The target is a peptidase C51 domain-containing protein from Sphingobacteriaceae.

Target sequence: MKRYASSGVRERIVYIAVHEIGVREATGHNDGKRVEEYLAYTGLGKGHAWCAAFASWCYGQAGLAAPRNAWSPALFPMARRYTAQQIRQGTVRQADLFAIYSSSLQRINHVGMVLKKEGNWIVTVEGNVDNRVLCKRRPLATIYAFSNWLD

Starting minibinder: DDEEEQSEELLLFSILLDAARSLLRDSPNSSPEIQRAIRRLIRKIERAKRNAAKGDPDSSEALIDLVAEFVRLKDESRSQ

The two are predicted to dock like this:
Amino acid sequence: MKRYASSGVRERIVYIAVHEIGVREATGHNDGKRVEEYLAYTGLGKGHAWCAAFASWCYGQAGLAAPRNAWSPALFPMARRYTAQQIRQGTVRQADLFAIYSSSLQRINHVGMVLKKEGNWIVTVEGNVDNRVLCKRRPLATIYAFSNWLD
Amino acid sequence: DDEEEQSEELLLFSILLDAARSLLRDSPNSSPEIQRAIRRLIRKIERAKRNAAKGDPDSSEALIDLVAEFVRLKDESRSQ
Repeated sequence: MKRYASSGVRERIVYIAVHEIGVREATGHNDGKRVEEYLAYTGLGKGHAWCAAFASWCYGQAGLAAPRNAWSPALFPMARRYTAQQIRQGTVRQADLFAIYSSSLQRINHVGMVLKKEGNWIVTVEGNVDNRVLCKRRPLATIYAFSNWLD
Repeated sequence: DDEEEQSEELLLFSILLDAARSLLRDSPNSSPEIQRAIRRLIRKIERAKRNAAKGDPDSSEALIDLVAEFVRLKDESRSQ
């Protein structure tokens, strides 16, 4: 599919992520064969939150060395973050990562991947949502940050 | 912009269609009812993709709904 990927690496990452939709934990304790594969890619065993590991794994499957980290904040270094102006200008693209901030943890605690923008919403694919890989629509206003690892 | 956005949406439907076809292929031991439900899902995705190509304003909502159906059927086929 590399020649088809003349449409780019972003489409390959999205292809990989969408094919994982419906992967779920075995017992609800951050476990299960595929979930553990995501975690293992980042050097962890079962029992850890895996949203960032899922995003990392998808990038790795597309042949990229980075990001590769199960720690959600690590996927949003300042050098890779979109500015508020860039977000307003609609420059966020398919396959970019988005962050949710937790006030109780005082850090980014969730990572997902952008599938497309839709006005003031994004369509996403995310790991570790309801114990599985799911697709969602999220209001843009609920997103803390976006990061770009591809340009 | 509208062409790029439509192109991305058509790609997403195409990927979901491929995933649903793989689910059917990977579920030979599922009940006939589940296999029929997956075939119905495939037809729904094909229609939604055609509608998206015609500029259906509800295509993103349809995509989310079809993904939810896909997840449910994947769970049911796994439980067999």

All structures and binding effects described here are computed, and none has been measured in an experiment.

## Mutant 1

The binder's Asp75 to Glu and Glu76 to Arg are tested against the starting design, the first baseline. Asp75 forms salt bridges with the target's Arg24 and Arg132, while Glu76 has no lasting contact.

Predicted binding is essentially unchanged, so the baseline stays. Glu75 keeps both bridges and Arg76 finds no steady partner. Either acid seems to suit these arginines.

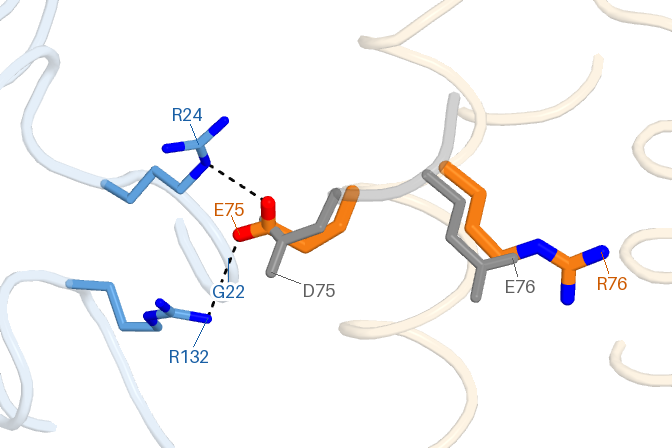
Asp75 to Glu and Glu76 to Arg near the target's Arg24 and Arg132, with old side chains gray, new ones orange and target residues blue. The close-ups each come from a single predicted structure, whose polar contacts are dashed; the text follows the consensus of the predictions, so the two can differ.

## Mutant 2

The mutations are Ile15 to His and Ser60 to Ile. Ile15 rests against the target's Val14, Tyr15 and Val18, and Ser60 hydrogen-bonds to its Lys116 and Glu118.

The pair is predicted to be tolerated, without gain, and is dropped. His15 covers the same patch. Ile60 trades hydrogen bonds for packing against the target's Lys116, Glu118 and Val123, possibly an even exchange.

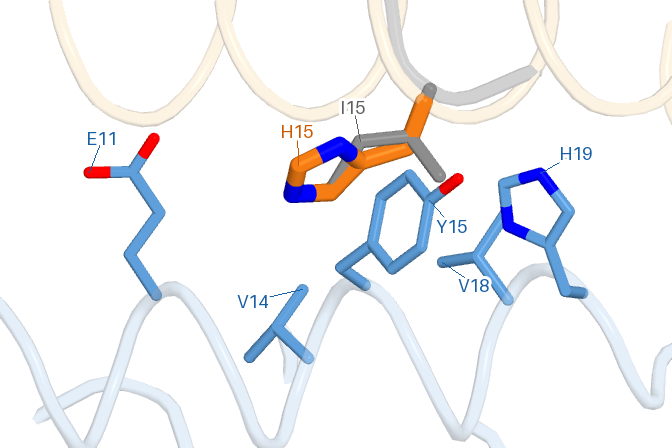
Ile15 to His beside the target's Val14, Tyr15 and Val18.

## Mutant 3

Glu9 to Ser and Leu11 to Phe both fall in the binder's first helix. Glu9 makes a salt bridge with the target's Lys116, and Leu11 lies against its Glu11.

Predicted binding is much stronger, and this becomes the baseline. Ser9 hydrogen-bonds to the target's Lys116, which the binder's Glu8 now also touches. Phe11 reaches the target's Val14 as well as Glu11. The ring plausibly buries more nonpolar surface, though neither mutation is tested alone.

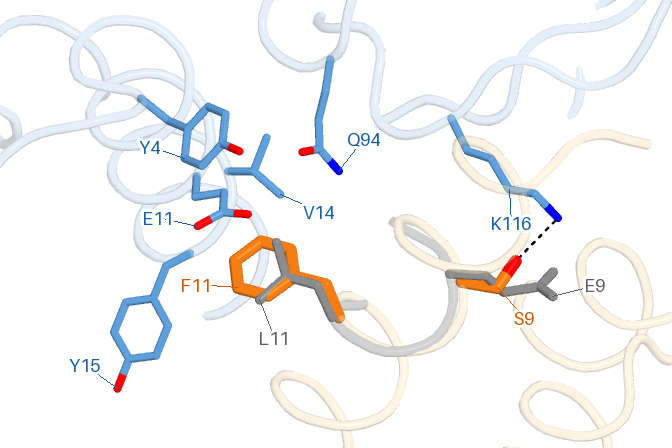
Leu11 to Phe and Glu9 to Ser with the target's Glu11, Val14 and Lys116.

## Mutant 4

Ala19 to Gly is paired with Asp75 to Glu. Ala19 only grazes the target's His19, while Asp75 bridges its Arg24 and Arg132.

The predicted effect is neutral, and neither is kept. Gly19 remains marginal, and Glu75 bridges only Arg24, suggesting that the Arg132 bridge is dispensable.

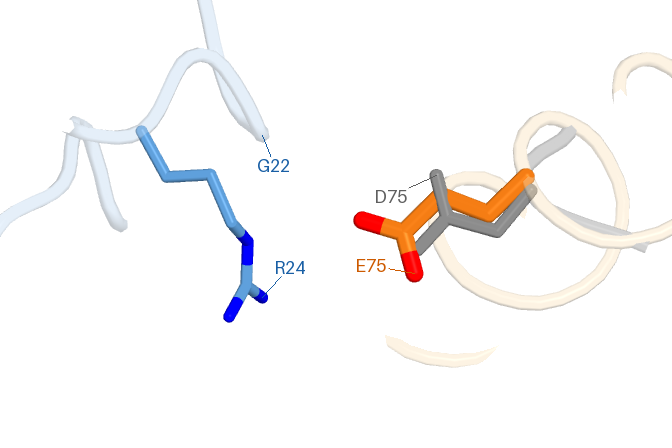
Asp75 to Glu near the target's Gly22 and Arg24, with the old binder overlaid on the new pose.

## Mutant 5

This mutant combines Glu4 to Arg, Ile15 to Val and Val71 to Arg. On the target, Glu4 brushes Lys117, Ile15 covers Val14, Tyr15 and Val18, and Val71 sits against Gly22.

By the model, it is far less likely to bind, and it is discarded. No reliable placement emerges, so contacts cannot explain the loss. The new arginines might be repelled by the target's Lys117 and Arg24.

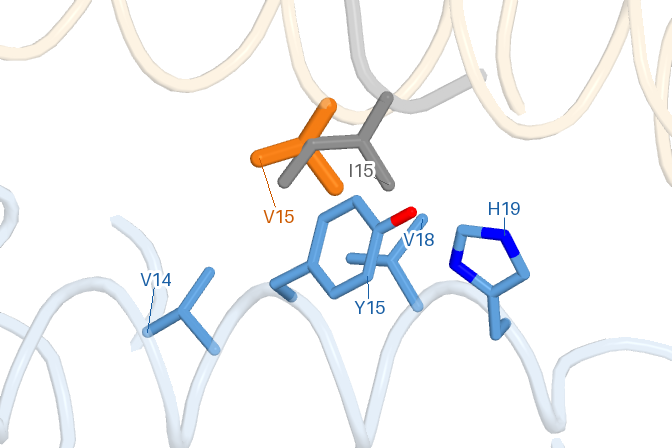
Ile15 to Val with the target's Val14, Tyr15, Val18 and His19.

## Mutant 6

Phe70 to Tyr and Asp75 to Val alter the binder's third helix. Phe70 leans on the target's Ile21, and Asp75 pairs with its Arg24 and Arg132.

The result is inferior by the score, so the baseline holds. Neither new residue maintains a contact. Valine cannot form salt bridges, and tyrosine's hydroxyl may suit the nonpolar Ile21 poorly. Either could be responsible.

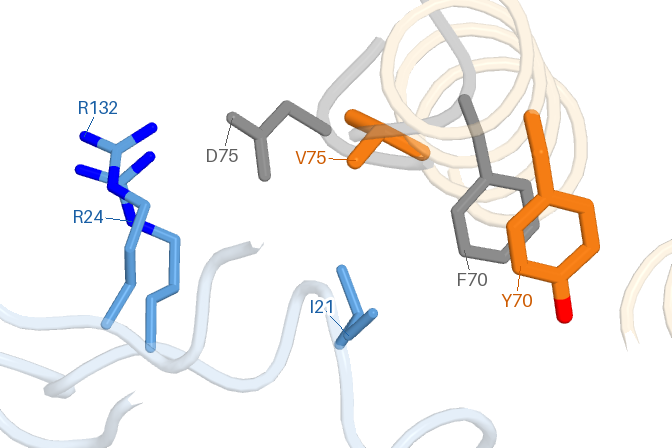
Asp75 to Val and Phe70 to Tyr near the target's Ile21, Arg24 and Arg132.

## Mutant 7

Next come Glu5 to Met and Glu61 to Leu. Glu5 lies against the target's Lys117, and Glu61 skims its Arg137.

Predicted binding is weaker, and both are dropped. Met5 only brushes the target's Lys116 to Glu118 stretch, while Leu61 packs against Arg137. Removing acids beside basic residues may cost more than the packing returns.

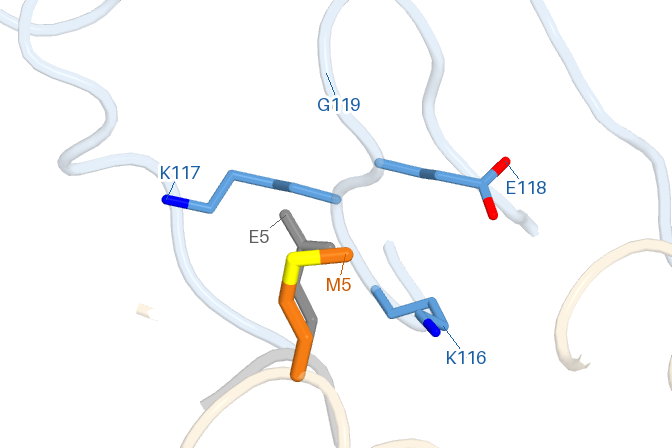
Glu5 to Met beside the target's Lys116, Lys117 and Glu118.

## Mutant 8

The mutations are Glu8 to Gln, Leu63 to Val and Val67 to Phe. On the target, Glu8 contacts Lys116, Leu63 hardly reaches Val123, and Val67 meets Ile21 and Cys135.

The predicted effect is negative, leaving the baseline in place. Gln8 adds a hydrogen bond to the target's Lys117 backbone, Val63 stays peripheral, and Phe67 extends to the target's Val18. These added contacts do not explain the decline; lost charge or crowding might.

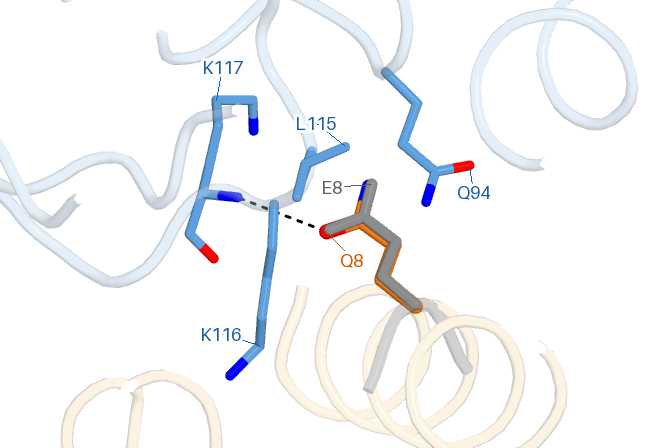
Glu8 to Gln near the target's Lys116 and Lys117.

## Mutant 9

Ser9 to Ala accompanies Arg78 to Pro. Ser9 hydrogen-bonds to the target's Lys116, and Arg78 presses against its like-charged Arg24.

The mutant is level with the baseline by the score and is not adopted. Ala9 scarcely touches Lys116, and Pro78 has no steady contact. The serine's hydrogen bond appears optional, unless relief of repulsion masks its loss.

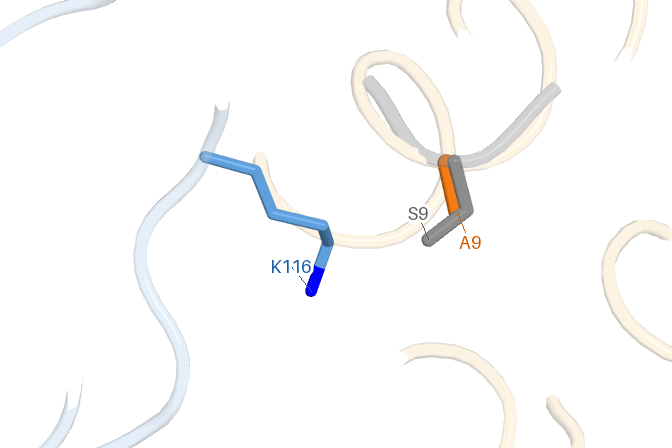
Ser9 to Ala beside the target's Lys116.

## Mutant 10

Glu8 to Gln returns, now with Leu63 to Lys. Glu8 rests on the target's Lys116, and Leu63 is just within reach of its Val123.

The combination is predicted to be severely damaging and is rejected. The binder adopts a different pose, with both new residues at the target's His19. A charge facing the nonpolar Val123 may disfavor the original arrangement, although Gln8 could contribute.

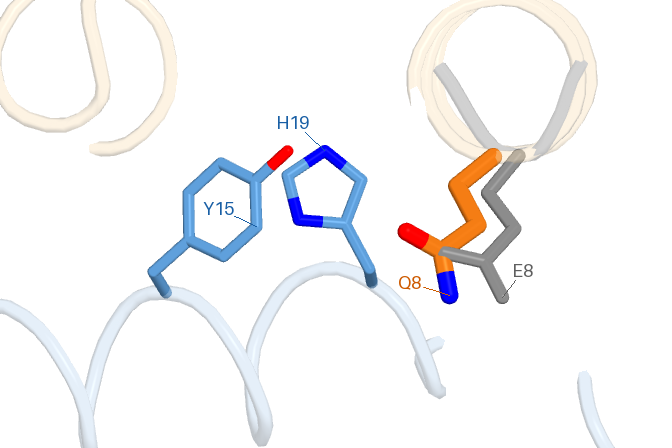
Glu8 to Gln near the target's Tyr15 and His19, with the old binder overlaid on the new pose.

## Mutant 11

Leu63 to Phe and Ile64 to Leu change neighboring residues. Leu63 makes glancing contact with the target's Val123, while Ile64 lies on its Cys135 and Lys136.

Predicted binding is stronger, making this the new baseline. Phe63 settles against the target's Leu115 and Val123, and Leu64 also reaches its Arg137. The ring probably fills nonpolar space that leucine left open, though the mutations are not separated.

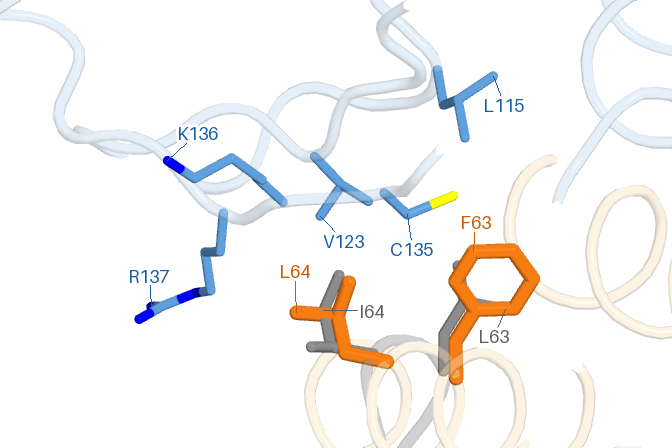
Ile64 to Leu and Leu63 to Phe against the target's Leu115, Val123, Cys135, Lys136 and Arg137.

## Mutant 12

The binder receives Ser14 to Ala, Val67 to Ala and Val71 to Gly. Ser14 has no stable contact, Val67 touches the target's Ile21 and Cys135, and Val71 its Gly22 and Leu134.

The set is predicted to be advantageous and is carried forward. Ala67 retains only Cys135, and Gly71 grazes Ile21 and Gly22. Elsewhere, the binder's Glu4 bridges to the target's Lys117, and its Lys74 hydrogen-bonds to the target's His19 backbone. Smaller side chains may let the helix seat better, while Ala14 may stabilize the first helix.

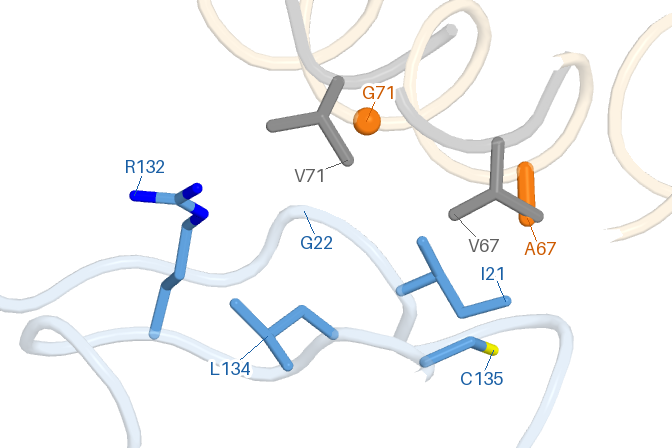
Val71 to Gly and Val67 to Ala facing the target's Ile21, Gly22, Leu134 and Cys135.

## Mutant 13

Ile15 to Val is combined with Pro28 to Ala. Ile15 spans the target's Val14, Tyr15 and Val18, while Pro28, in a loop, has no regular partner.

Predicted binding hardly moves, and the baseline stands. Val15 loses Val14, but the binder's Leu16 picks up the target's Val18, perhaps compensating. Ala28 makes no steady contact. This points toward the arginines as the trouble in mutant 5.

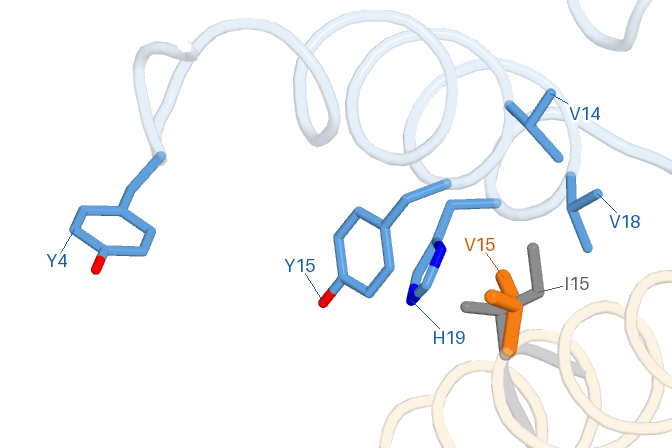
Ile15 to Val near the target's Val14, Tyr15 and Val18.

## Mutant 14

The mutations are Phe11 to Tyr, Leu64 to Ile and Asp75 to Glu. On the target, Phe11 touches Glu11, Val14 and Gln94, Leu64 spans Cys135 to Arg137, and Asp75 bridges Arg24.

By the model, binding is about as likely as before, so nothing is kept. Tyr11 hydrogen-bonds to the target's Glu11 backbone but loses Val14 and Gln94. Ile64 exchanges the target's Arg137 for Val123, and Glu75 adds a bridge to its Arg132. Tolerance of Ile64 hints that Phe63 mattered more in mutant 11.

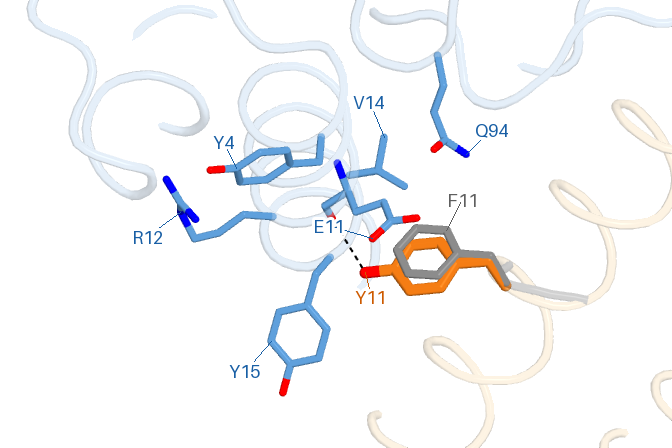
Phe11 to Tyr near the target's Glu11, Val14 and Gln94.

## Mutant 15

Glu4 to Gln, Asp18 to Trp and Ser60 to Leu are made together. Glu4 pairs with the target's Lys117, Asp18 hydrogen-bonds to its Tyr15 and His19, and Ser60 to its Lys116 and Glu118.

The predicted effect is strongly negative, and the baseline remains. All those polar links disappear. Trp18 merely rests on the target's Tyr15, and Leu60 on its Glu118, Val123 and Arg137. Since Ile60 was tolerated earlier, the lost acids or tryptophan's bulk are likelier causes.

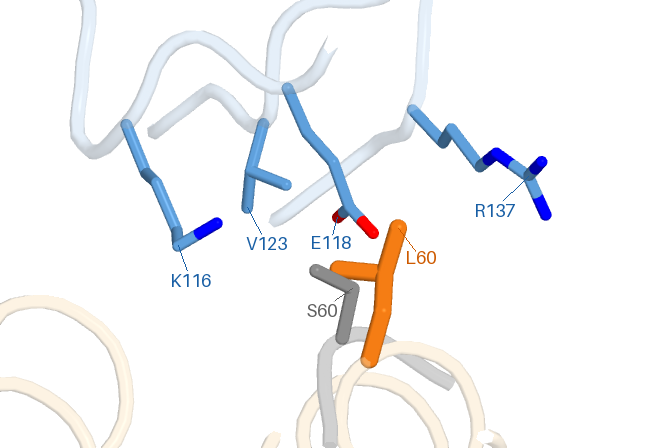
Ser60 to Leu among the target's Lys116, Glu118, Val123 and Arg137.

## Mutant 16

Phe11 to Tyr is paired with Ala14 to Phe. Phe11 contacts the target's Glu11, Val14 and Gln94, and Ala14 has no persistent contact.

Both are predicted to be tolerated but bring no gain, and neither is retained. Tyr11 again trades packing for a hydrogen bond to the target's Glu11 backbone. Phe14 finds no steady partner, which probably explains why its bulk matters little.

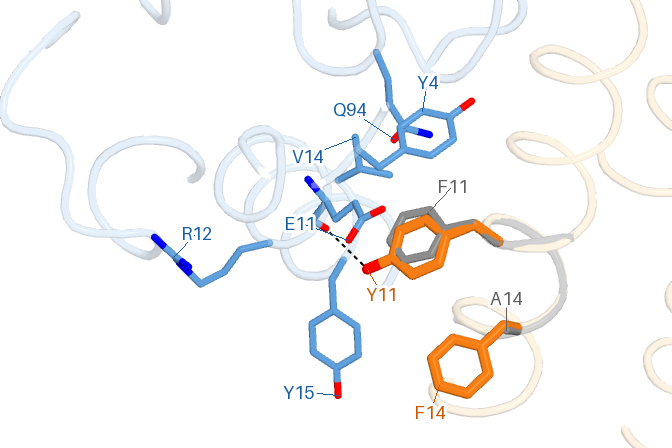
Phe11 to Tyr and Ala14 to Phe, shown with the target's Glu11, Val14 and Gln94.

## What the predictions favor

Mutant 12 is the best design, with a confidently modelled interface and much stronger predicted binding than the start. It carries Ser9, Phe11, Ala14, Phe63, Leu64, Ala67 and Gly71.

Final sequence: DDEEEQSESLFLFAILLDAARSLLRDSPNSSPEIQRAIRRLIRKIERAKRNAAKGDPDSSEAFLDLAAEFGRLKDESRSQ

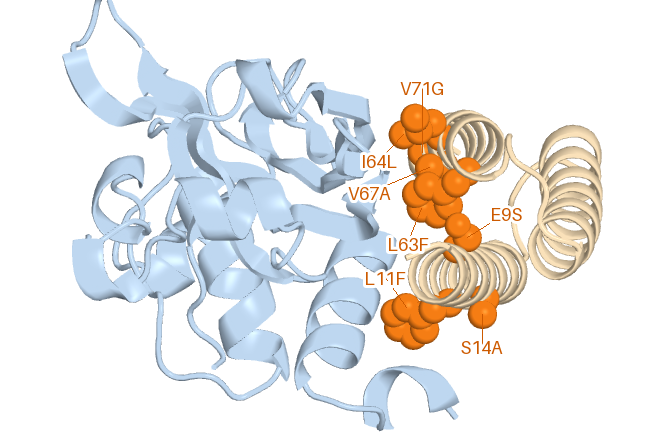
The whole final complex, with the target pale blue, the binder pale orange and side chains that differ from the start as orange spheres.

The predictions favor a nonpolar center carried by the binder's first and third helices. Position 11 suits an aromatic ring by the target's Glu11 and Val14, and position 63 suits Phe against its Leu115 and Val123. Binder Leu12, Leu or Ile at 64, and Phe70 complete the packing. Position 15 accepts Ile, Val or His, while small residues are favored at 67 and 71.

Around this center, the predictions favor keeping the binder's acids: Glu4 and Glu8 by the target's Lys117 and Lys116, Asp18 by its Tyr15 and His19, and Asp or Glu at 75 by its Arg24. The binder's Lys74 supplies hydrogen bonds to the target's backbone, and Ser or Ala serves at 9.

The changes to avoid are removing acids near the target's basic residues, adding positive charge at binder positions 4, 63 or 71, and adding bulk at 18 or 67. Each was tested only alongside other mutations, so these cautions remain inferences.